Designing an antibody Fv against a Chloracidobacterium Roadblock/LAMTOR2 domain-containing protein

The target, a Roadblock/LAMTOR2 domain-containing protein from Chloracidobacterium: MTFLELLEGILARVEGSVGIAIMGLDGLAIEQAQVPSKMELGERVALIATSHATLLRNTMRMSSDTGVGALSELTLMSDEFLLVVRLIGREYFIILALSPGGNLGRARFELRKAHLLLEREFV

The starting Fv, numbered sequentially along each chain: VH: QVQLVQSGAEVKKPGSSVKVSCKASGYDFSLYEMHWVRQAPGQGLEWIGYIAPIFDESEYNQNFKDKATITADESTNTAYMELSSLRSEDTAFYFCARDEGSSDYWGQGTTVTVSS VL: DIQLTQSPSSLSASVGDRVTMSCKSSQSNNGQGDTALALAWYQQKPGKAPKLLIYWYNRLASGVPSRFSGSGSGTDFTLTISSLQPEDIATYYCHQAKIPPTFGGGTKLEIK

Modelled complex:
């Protein structure tokens, strides 16, 4: 299974999905996919992910420094998007953008499953 | 290389139960959902439910919630679907399928016949 | 739940003909407008499991002949066979993967 096949499967199964990306914490995309009829909106997901990489790095550092433990996921809710983020090891994350009213529970489930698959790919 | 091999045909009486198996090979069984699909004679395809083996989590079509039970055995890479309180309307071809968006893997199908 | 309605229920054509069949999706009951579906098309021959032809409504699956194509917009989707071959005798189903997954009722294709 390729990264693209994994990501497109998630988009197909999650109601309200718009776009998805596997990212390095350096802000560079490893792979991305969009719902075809929402291509323009979905392409913004990589830009959103890049702009939030610094937030994620800072949150990870703060969680470690304060003894909260390792950050595993983050959900951001706004007027236009639900953003579901799952950390993969110490250097990567996956981010799924949903429209408002999207299926957040299914999204989190899919990202937990994808996390396990991707750990085998990221030594 | 991915293969799904289902158990053989079953003939059952009304009121009994049946358990169909689907043995998977060529991939990491625990990390992928296994779905079950029904096809009555001369009819279309109907989704029954799935299991995610790694999480031991199942979800069902509402029409099958009191009819079907889907389980998995990670030690043998085998998914199971049990149908209870069989009726003649349960006579159908039953498929297992691996959860895919851009490609698919299906078992060969299992015929279940319910007749008195 | 997303319902898929296929038409026609059966279709007869000659070898070499251009064949089209349609699949229409319902809208979400939550009042959302057009929903982007990763609509798939399957080919099924008697006694066999379905075989994937098209995914994401217009992408050809690996190993599938290029005479098959998919298109669509909004809730309306079409499978096209540009030049019908004898081996294309089958029933064709559309499918969507959002939970709960659903299939269309099928279009049975026969050769004259």

Every structure and every effect on binding here is a computed prediction, not a measurement.

Would a variant with VH F55->W, VL Y57->V and VL A97->V bind the target more weakly than the starting design, or more strongly? Probably neither; the two are predicted to be roughly equal. In CDR-H2, VH W55 covers the same helical patch as the phenylalanine, target F109, R112, K113 and L116. VL V57 gives up the tyrosine's contact with target P36, while VL V97 reaches target R13 as well as A12. These effects may cancel, or each may be small. The starting design remains the running best.

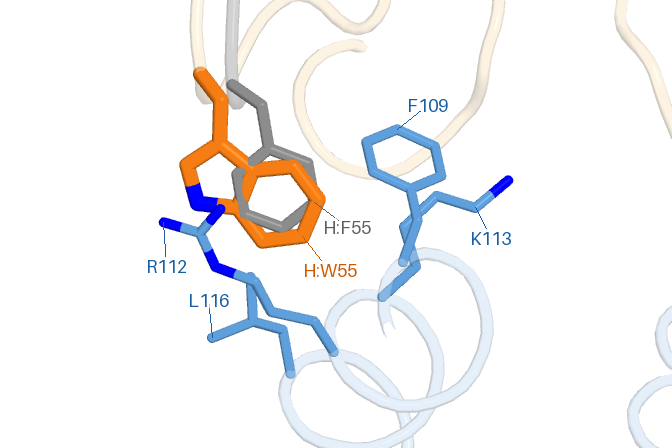
VH F55->W beside target F109, R112, K113 and L116, with the old side chain gray, the new one orange and target residues blue. The close-ups each come from a single predicted structure, whose polar contacts are dashed; some don't hold up in repeat predictions, and the text doesn't count them.

Do VH L31->F, VH G101->V and VL W56->I reduce how well the binder holds onto the target? No, the predicted hold is about the same, and none is kept. VH F31 meets target L116, L117 and R120 just as the leucine does, and VH V101 adds a contact with target G9. VL I56 retains target E8 but loses the tryptophan's reach across L11, A12, V35 and P36. Gains elsewhere, including hydrogen bonding from VL D34 to target S37, may offset that loss.

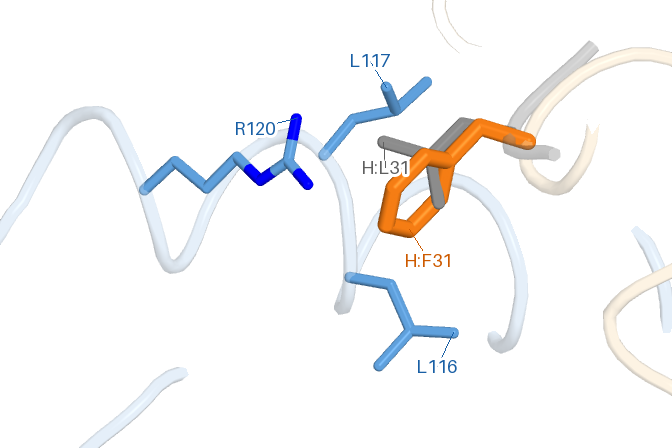
VH L31->F beside target L116, L117 and R120.

Is the combination of VL N30->Y, VL G31->N and VL K98->F a gain in affinity? Yes, predicted affinity improves, and this becomes the running best. In CDR-L3, VL K98 hydrogen-bonds to the backbone of target L11 and V14 and rests against E15. The phenylalanine trades those bonds for packing along target A12, R13, V14 and E15, where a helix runs into a loop. In CDR-L1, VL Y30 only grazes target S99, and VL N31 has no lasting contact. The ring at VL 98 is a plausible contributor, but the trial cannot divide the credit.

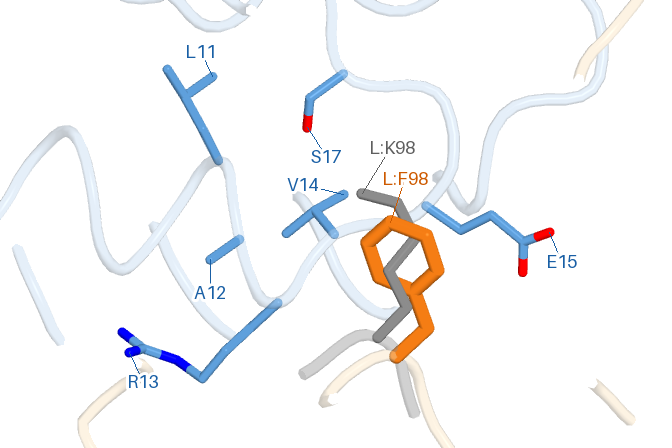
VL K98->F beside target L11, A12, R13, V14, E15 and S17.

Might VH F55->L make this a weaker binder of the target? Not weaker; it is predicted to be stronger, in fact, and the leucine is carried forward. It keeps target F109, K113 and L116 and lets go of R112. Nearby, VH E33 exchanges a salt bridge to target R106 for one to R13, and VH L31 moves from target L116 and L117 to M1. A smaller hydrophobic side chain may let VH settle differently against the helices.

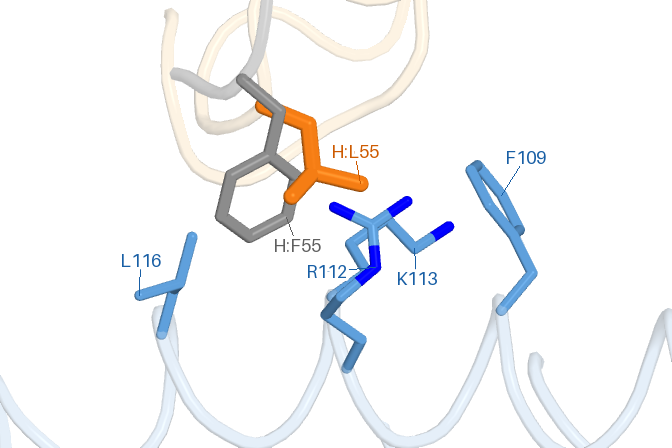
VH F55->L beside target F109, R112, K113 and L116, with the old binder laid onto the new pose.

How would you characterise the impact of VL T35->D on the bound state? The modelled bound state is about as stable as before, so the running best stands. The threonine, in CDR-L1, makes a backbone hydrogen bond to target S37, and the aspartate also hydrogen-bonds to that loop residue. It looks like an even exchange of polar contacts.

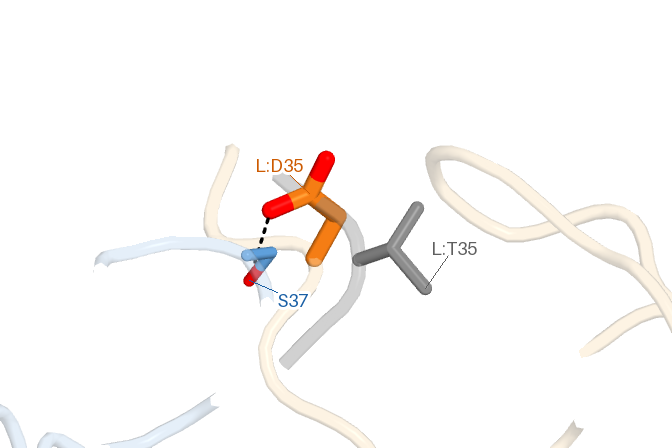
VL T35->D beside target S37.

What is the binding outcome of VL Y30->M? Binding is predicted to be impaired, and the tyrosine stays. Although it hardly meets the target when first introduced, in the running best it lies against target E15, G101, G102 and N103. Methionine finds no stable contact there. Glycines leave a loop's backbone exposed, which probably suits a flat ring better than a flexible chain.

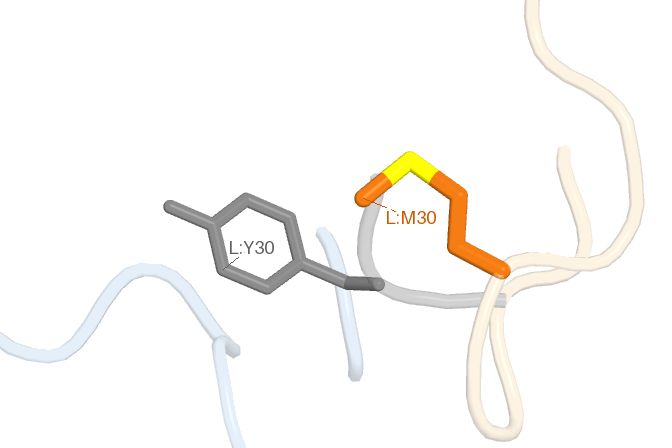
VL Y30->M, with the old binder laid onto the new pose and no target residue near enough to draw.

Would the VH L31->D variant bind more weakly than the running best, or more strongly? Probably neither; predicted binding is roughly equal, and the change is set aside. Like the leucine, this CDR-H1 aspartate touches target M1, and it adds a salt bridge to target R120. VH Y32 gains a hydrogen bond to target E5, while VH E33 loses its packing against target R13. The new charge pair may only just repay the cost of shedding water.

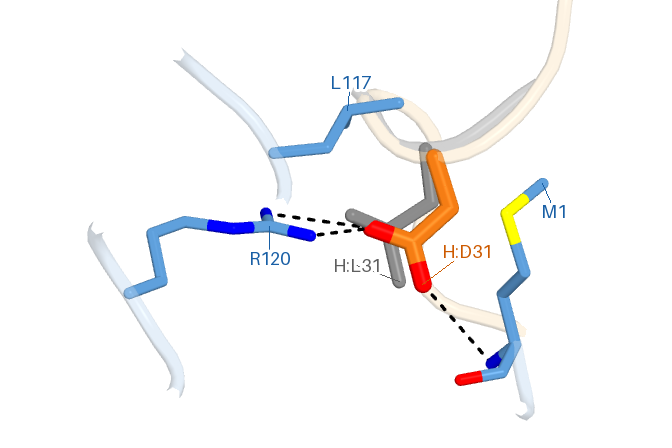
VH L31->D beside target M1, L117 and R120.

Do VH E59->F, VL D34->W and VL A97->F loosen the binder's hold on the target? Yes, the predicted hold is greatly reduced, and all are discarded. In the running best, VH E59 forms a salt bridge with target R106, VL D34 brushes target S37 and K38, and VL A97 sits lightly against target A12 and R13. The variant cannot be placed reliably on the target, so its contacts are unknown. Lost negative charge and crowding by the large rings are both possible causes, and no single change can be blamed.

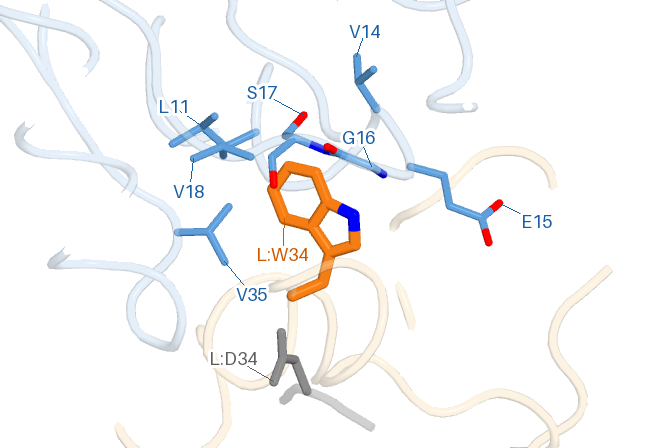
VL D34->W, with the variant laid onto the earlier design's pose, near target L11, V14 to V18, and V35.

Do VH D28->T and VH E57->I bring a gain in affinity? No, they reduce predicted affinity and are not kept. VH D28 pairs with target R120, and VH E57 with target R112. The threonine has no lasting partner, and the isoleucine leans on target F109 instead. That packing and a new hydrogen bond from VH S30 to target R120 seem poor replacements for the salt bridges, though either change could account for most of the loss.

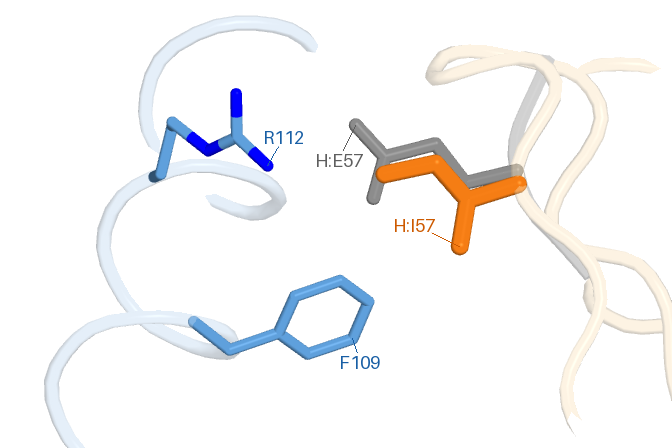
VH E57->I beside target F109 and R112.

Could you tell me whether VH L31->D and VL T35->D together make a weaker binder? Not weaker; the prediction is for a stronger one, and both enter the running best. Where the leucine simply touches target M1, VH D31 also hydrogen-bonds to its backbone and forms a salt bridge with target R120. VL D35 keeps the backbone hydrogen bond to target S37 and adds packing against it, and VH E100 gains contact with target G9. Neither change helps detectably alone, so small benefits may be adding up, or the pair may steady the pose from separate sides.

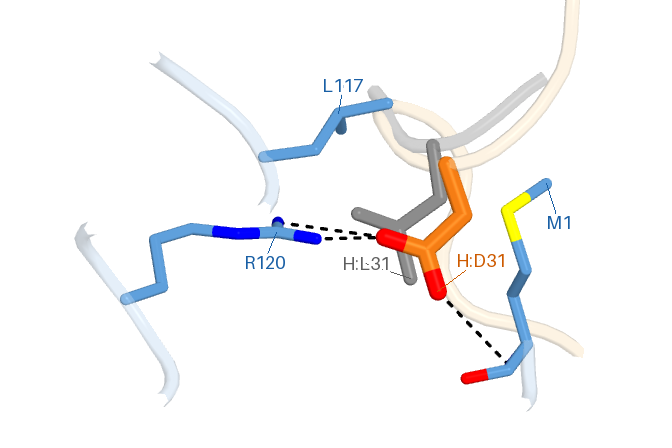
VH L31->D beside target M1, L117 and R120.

What impact do VH M34->I and VL A36->S have on the bound state? Its computed stability is essentially unaltered, and neither is kept. VH 34 has no regular contact with the target as either residue. VL A36 skims target V35, S37 and K38, whereas the serine settles against V35, and VL Y57 regains target P36. These adjustments appear too small to matter.

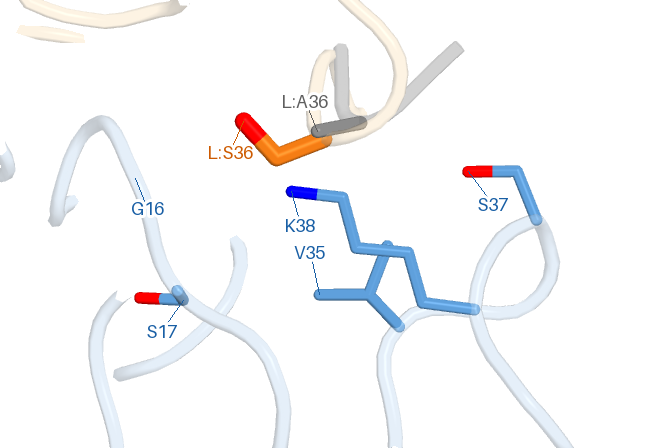
VL A36->S beside target G16, S17, V35, S37 and K38.

How would you describe the binding outcome of VL A36->S alone? Predicted binding is about unchanged, so the alanine stays. The serine again replaces glancing contacts with firmer packing against target V35. Meanwhile VH E100, in CDR-H3, loses its contacts with target M1 and G9 and its salt bridge to R13, which suggests that these are either dispensable or compensated here.

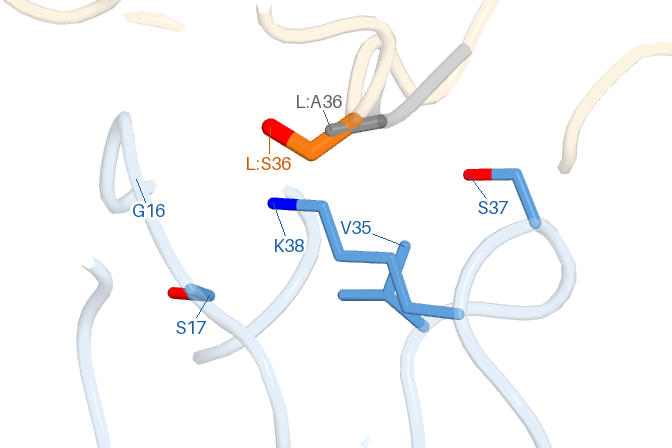
VL A36->S among target G16, S17, V35, S37 and K38.

Would a variant with VH Y32->H, VH L55->W and VL I99->Y bind more weakly than the running best, or more strongly? More weakly, the prediction says, and it is dropped. VH H32 still touches target M1, and VL Y99 still rests on target R106. VH W55 keeps target K113 and L116 but exchanges F109 for R112, and the salt bridge from VH E57 to R112 disappears. The bulky ring may disturb its neighbours. However, tryptophan replaces phenylalanine in the first trial with no net cost, and neither trial isolates it.

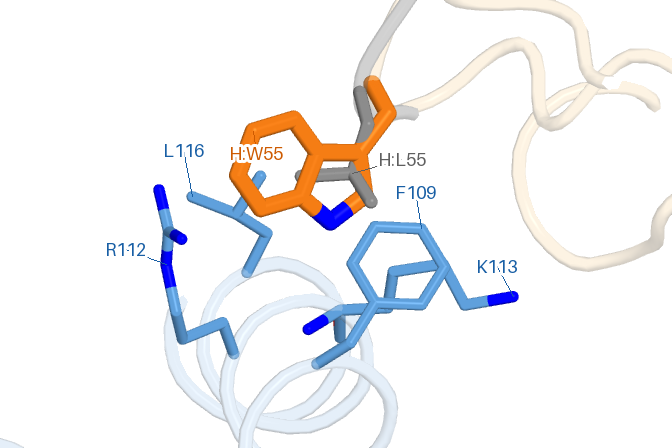
VH L55->W beside target F109, R112, K113 and L116.

Does VL Y30->F reduce how well the binder holds onto the target? Yes, the predicted hold is reduced, and the tyrosine is retained. Both rings lie against target E15, G102 and N103, so the local contacts do not explain the difference. VH E100 loses target M1, G9 and R13, but the same losses accompany VL A36->S without a penalty. Since methionine also fares worse, the tyrosine's hydroxyl may matter, although no specific partner for it is evident.

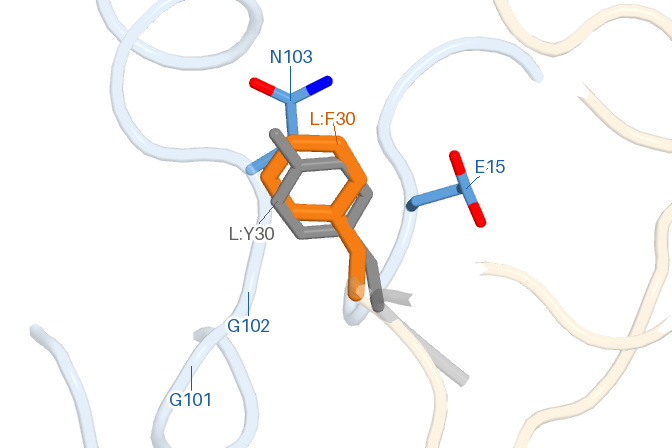
VL Y30->F beside target E15, G101, G102 and N103.

Is VH S58->A a gain-of-affinity substitution? No, it lowers predicted affinity, and the serine stays. Neither residue makes a lasting contact with the target. Farther off, VH D99 loses its backbone hydrogen bond to target R13, and VH E100 loses target M1 and G9. The serine sits between the salt-bridging VH E57 and E59 and may support the shape of CDR-H2, but the contacts offer no direct explanation.

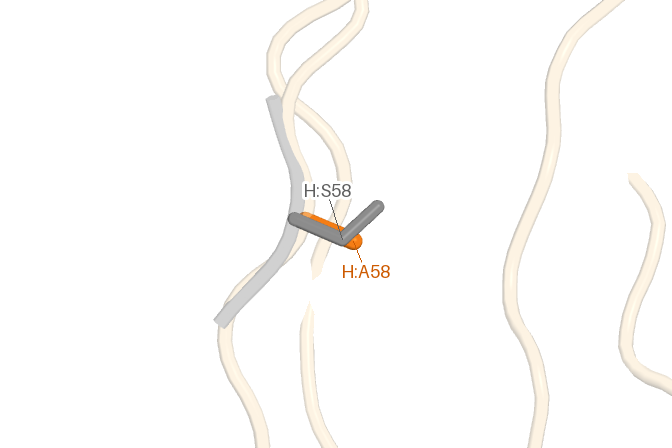
VH S58->A, with no target residue near enough to draw.

Might VH D28->E, VH E59->T and VL R59->N make this a weaker binder? Yes, a far weaker one by prediction, so the running best stands. VH E28 keeps the negative charge yet loses the salt bridge to target R120, which suggests that side-chain length matters there. VH T59 only grazes target R106, the glutamate's former partner, and VL N59 loses the arginine's pairing with target E8. Breaking charge pairs across both chains probably explains the drop, though each change's share is unknown.

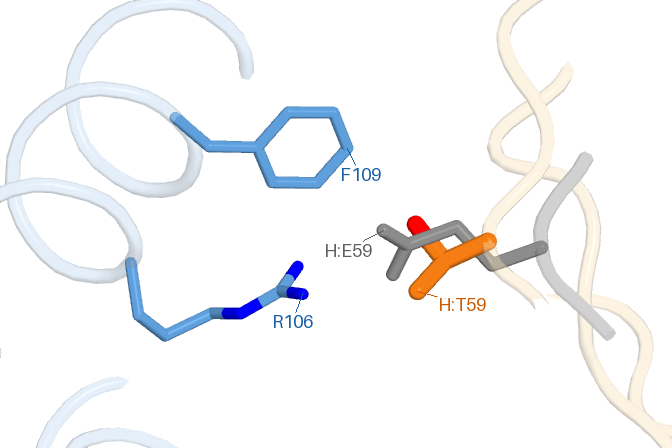
VH E59->T beside target R106 and F109.

The best design overall carries VH L31->D and F55->L with VL N30->Y, G31->N, T35->D and K98->F, and is predicted to bind far better than the start. Its sequence: VH: QVQLVQSGAEVKKPGSSVKVSCKASGYDFSDYEMHWVRQAPGQGLEWIGYIAPILDESEYNQNFKDKATITADESTNTAYMELSSLRSEDTAFYFCARDEGSSDYWGQGTTVTVSS VL: DIQLTQSPSSLSASVGDRVTMSCKSSQSNYNQGDDALALAWYQQKPGKAPKLLIYWYNRLASGVPSRFSGSGSGTDFTLTISSLQPEDIATYYCHQAFIPPTFGGGTKLEIK

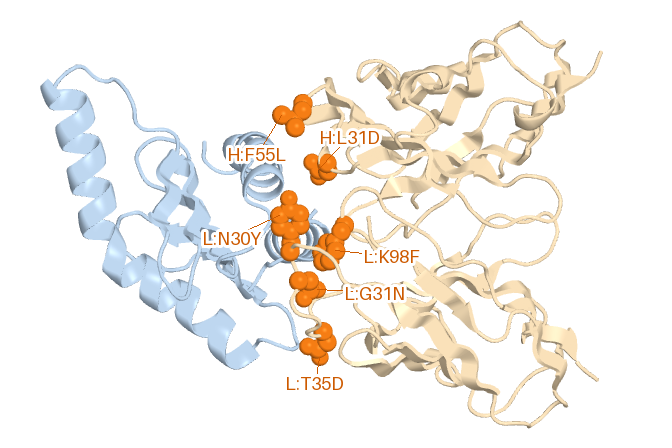
The whole final complex, with the target pale blue, the binder pale orange and the side chains that differ from the start as orange spheres.

Against this target, the predictions favor acidic side chains facing the basic residues of the helices. VH D28 and D31 pair with target R120, VH E57 with target R112, VH E59 with target R106, and VH E33, D99 and E100 with target R13. VL R59 supplies the opposite charge for target E8. The aspartates at VH 31 and VL 35 are favored as a pair, with no clear gain from either alone.

For packing, the predictions favor leucine over phenylalanine at VH 55, against target F109, K113 and L116, and tyrosine over methionine or phenylalanine at VL 30, against target E15, G102 and N103. Phenylalanine at VL 98, along target A12 to E15, belongs to a favorable combination but is untested alone. Serine is preferred to alanine at VH 58 despite having no lasting target contact.

The combinations to avoid are those that remove the salt bridges of VH 28, VH 57, VH 59 and VL 59, since every trial that changes those residues lowers predicted binding. Added aromatic bulk gives no dependable gain, and even removing a hydroxyl can carry a predicted cost.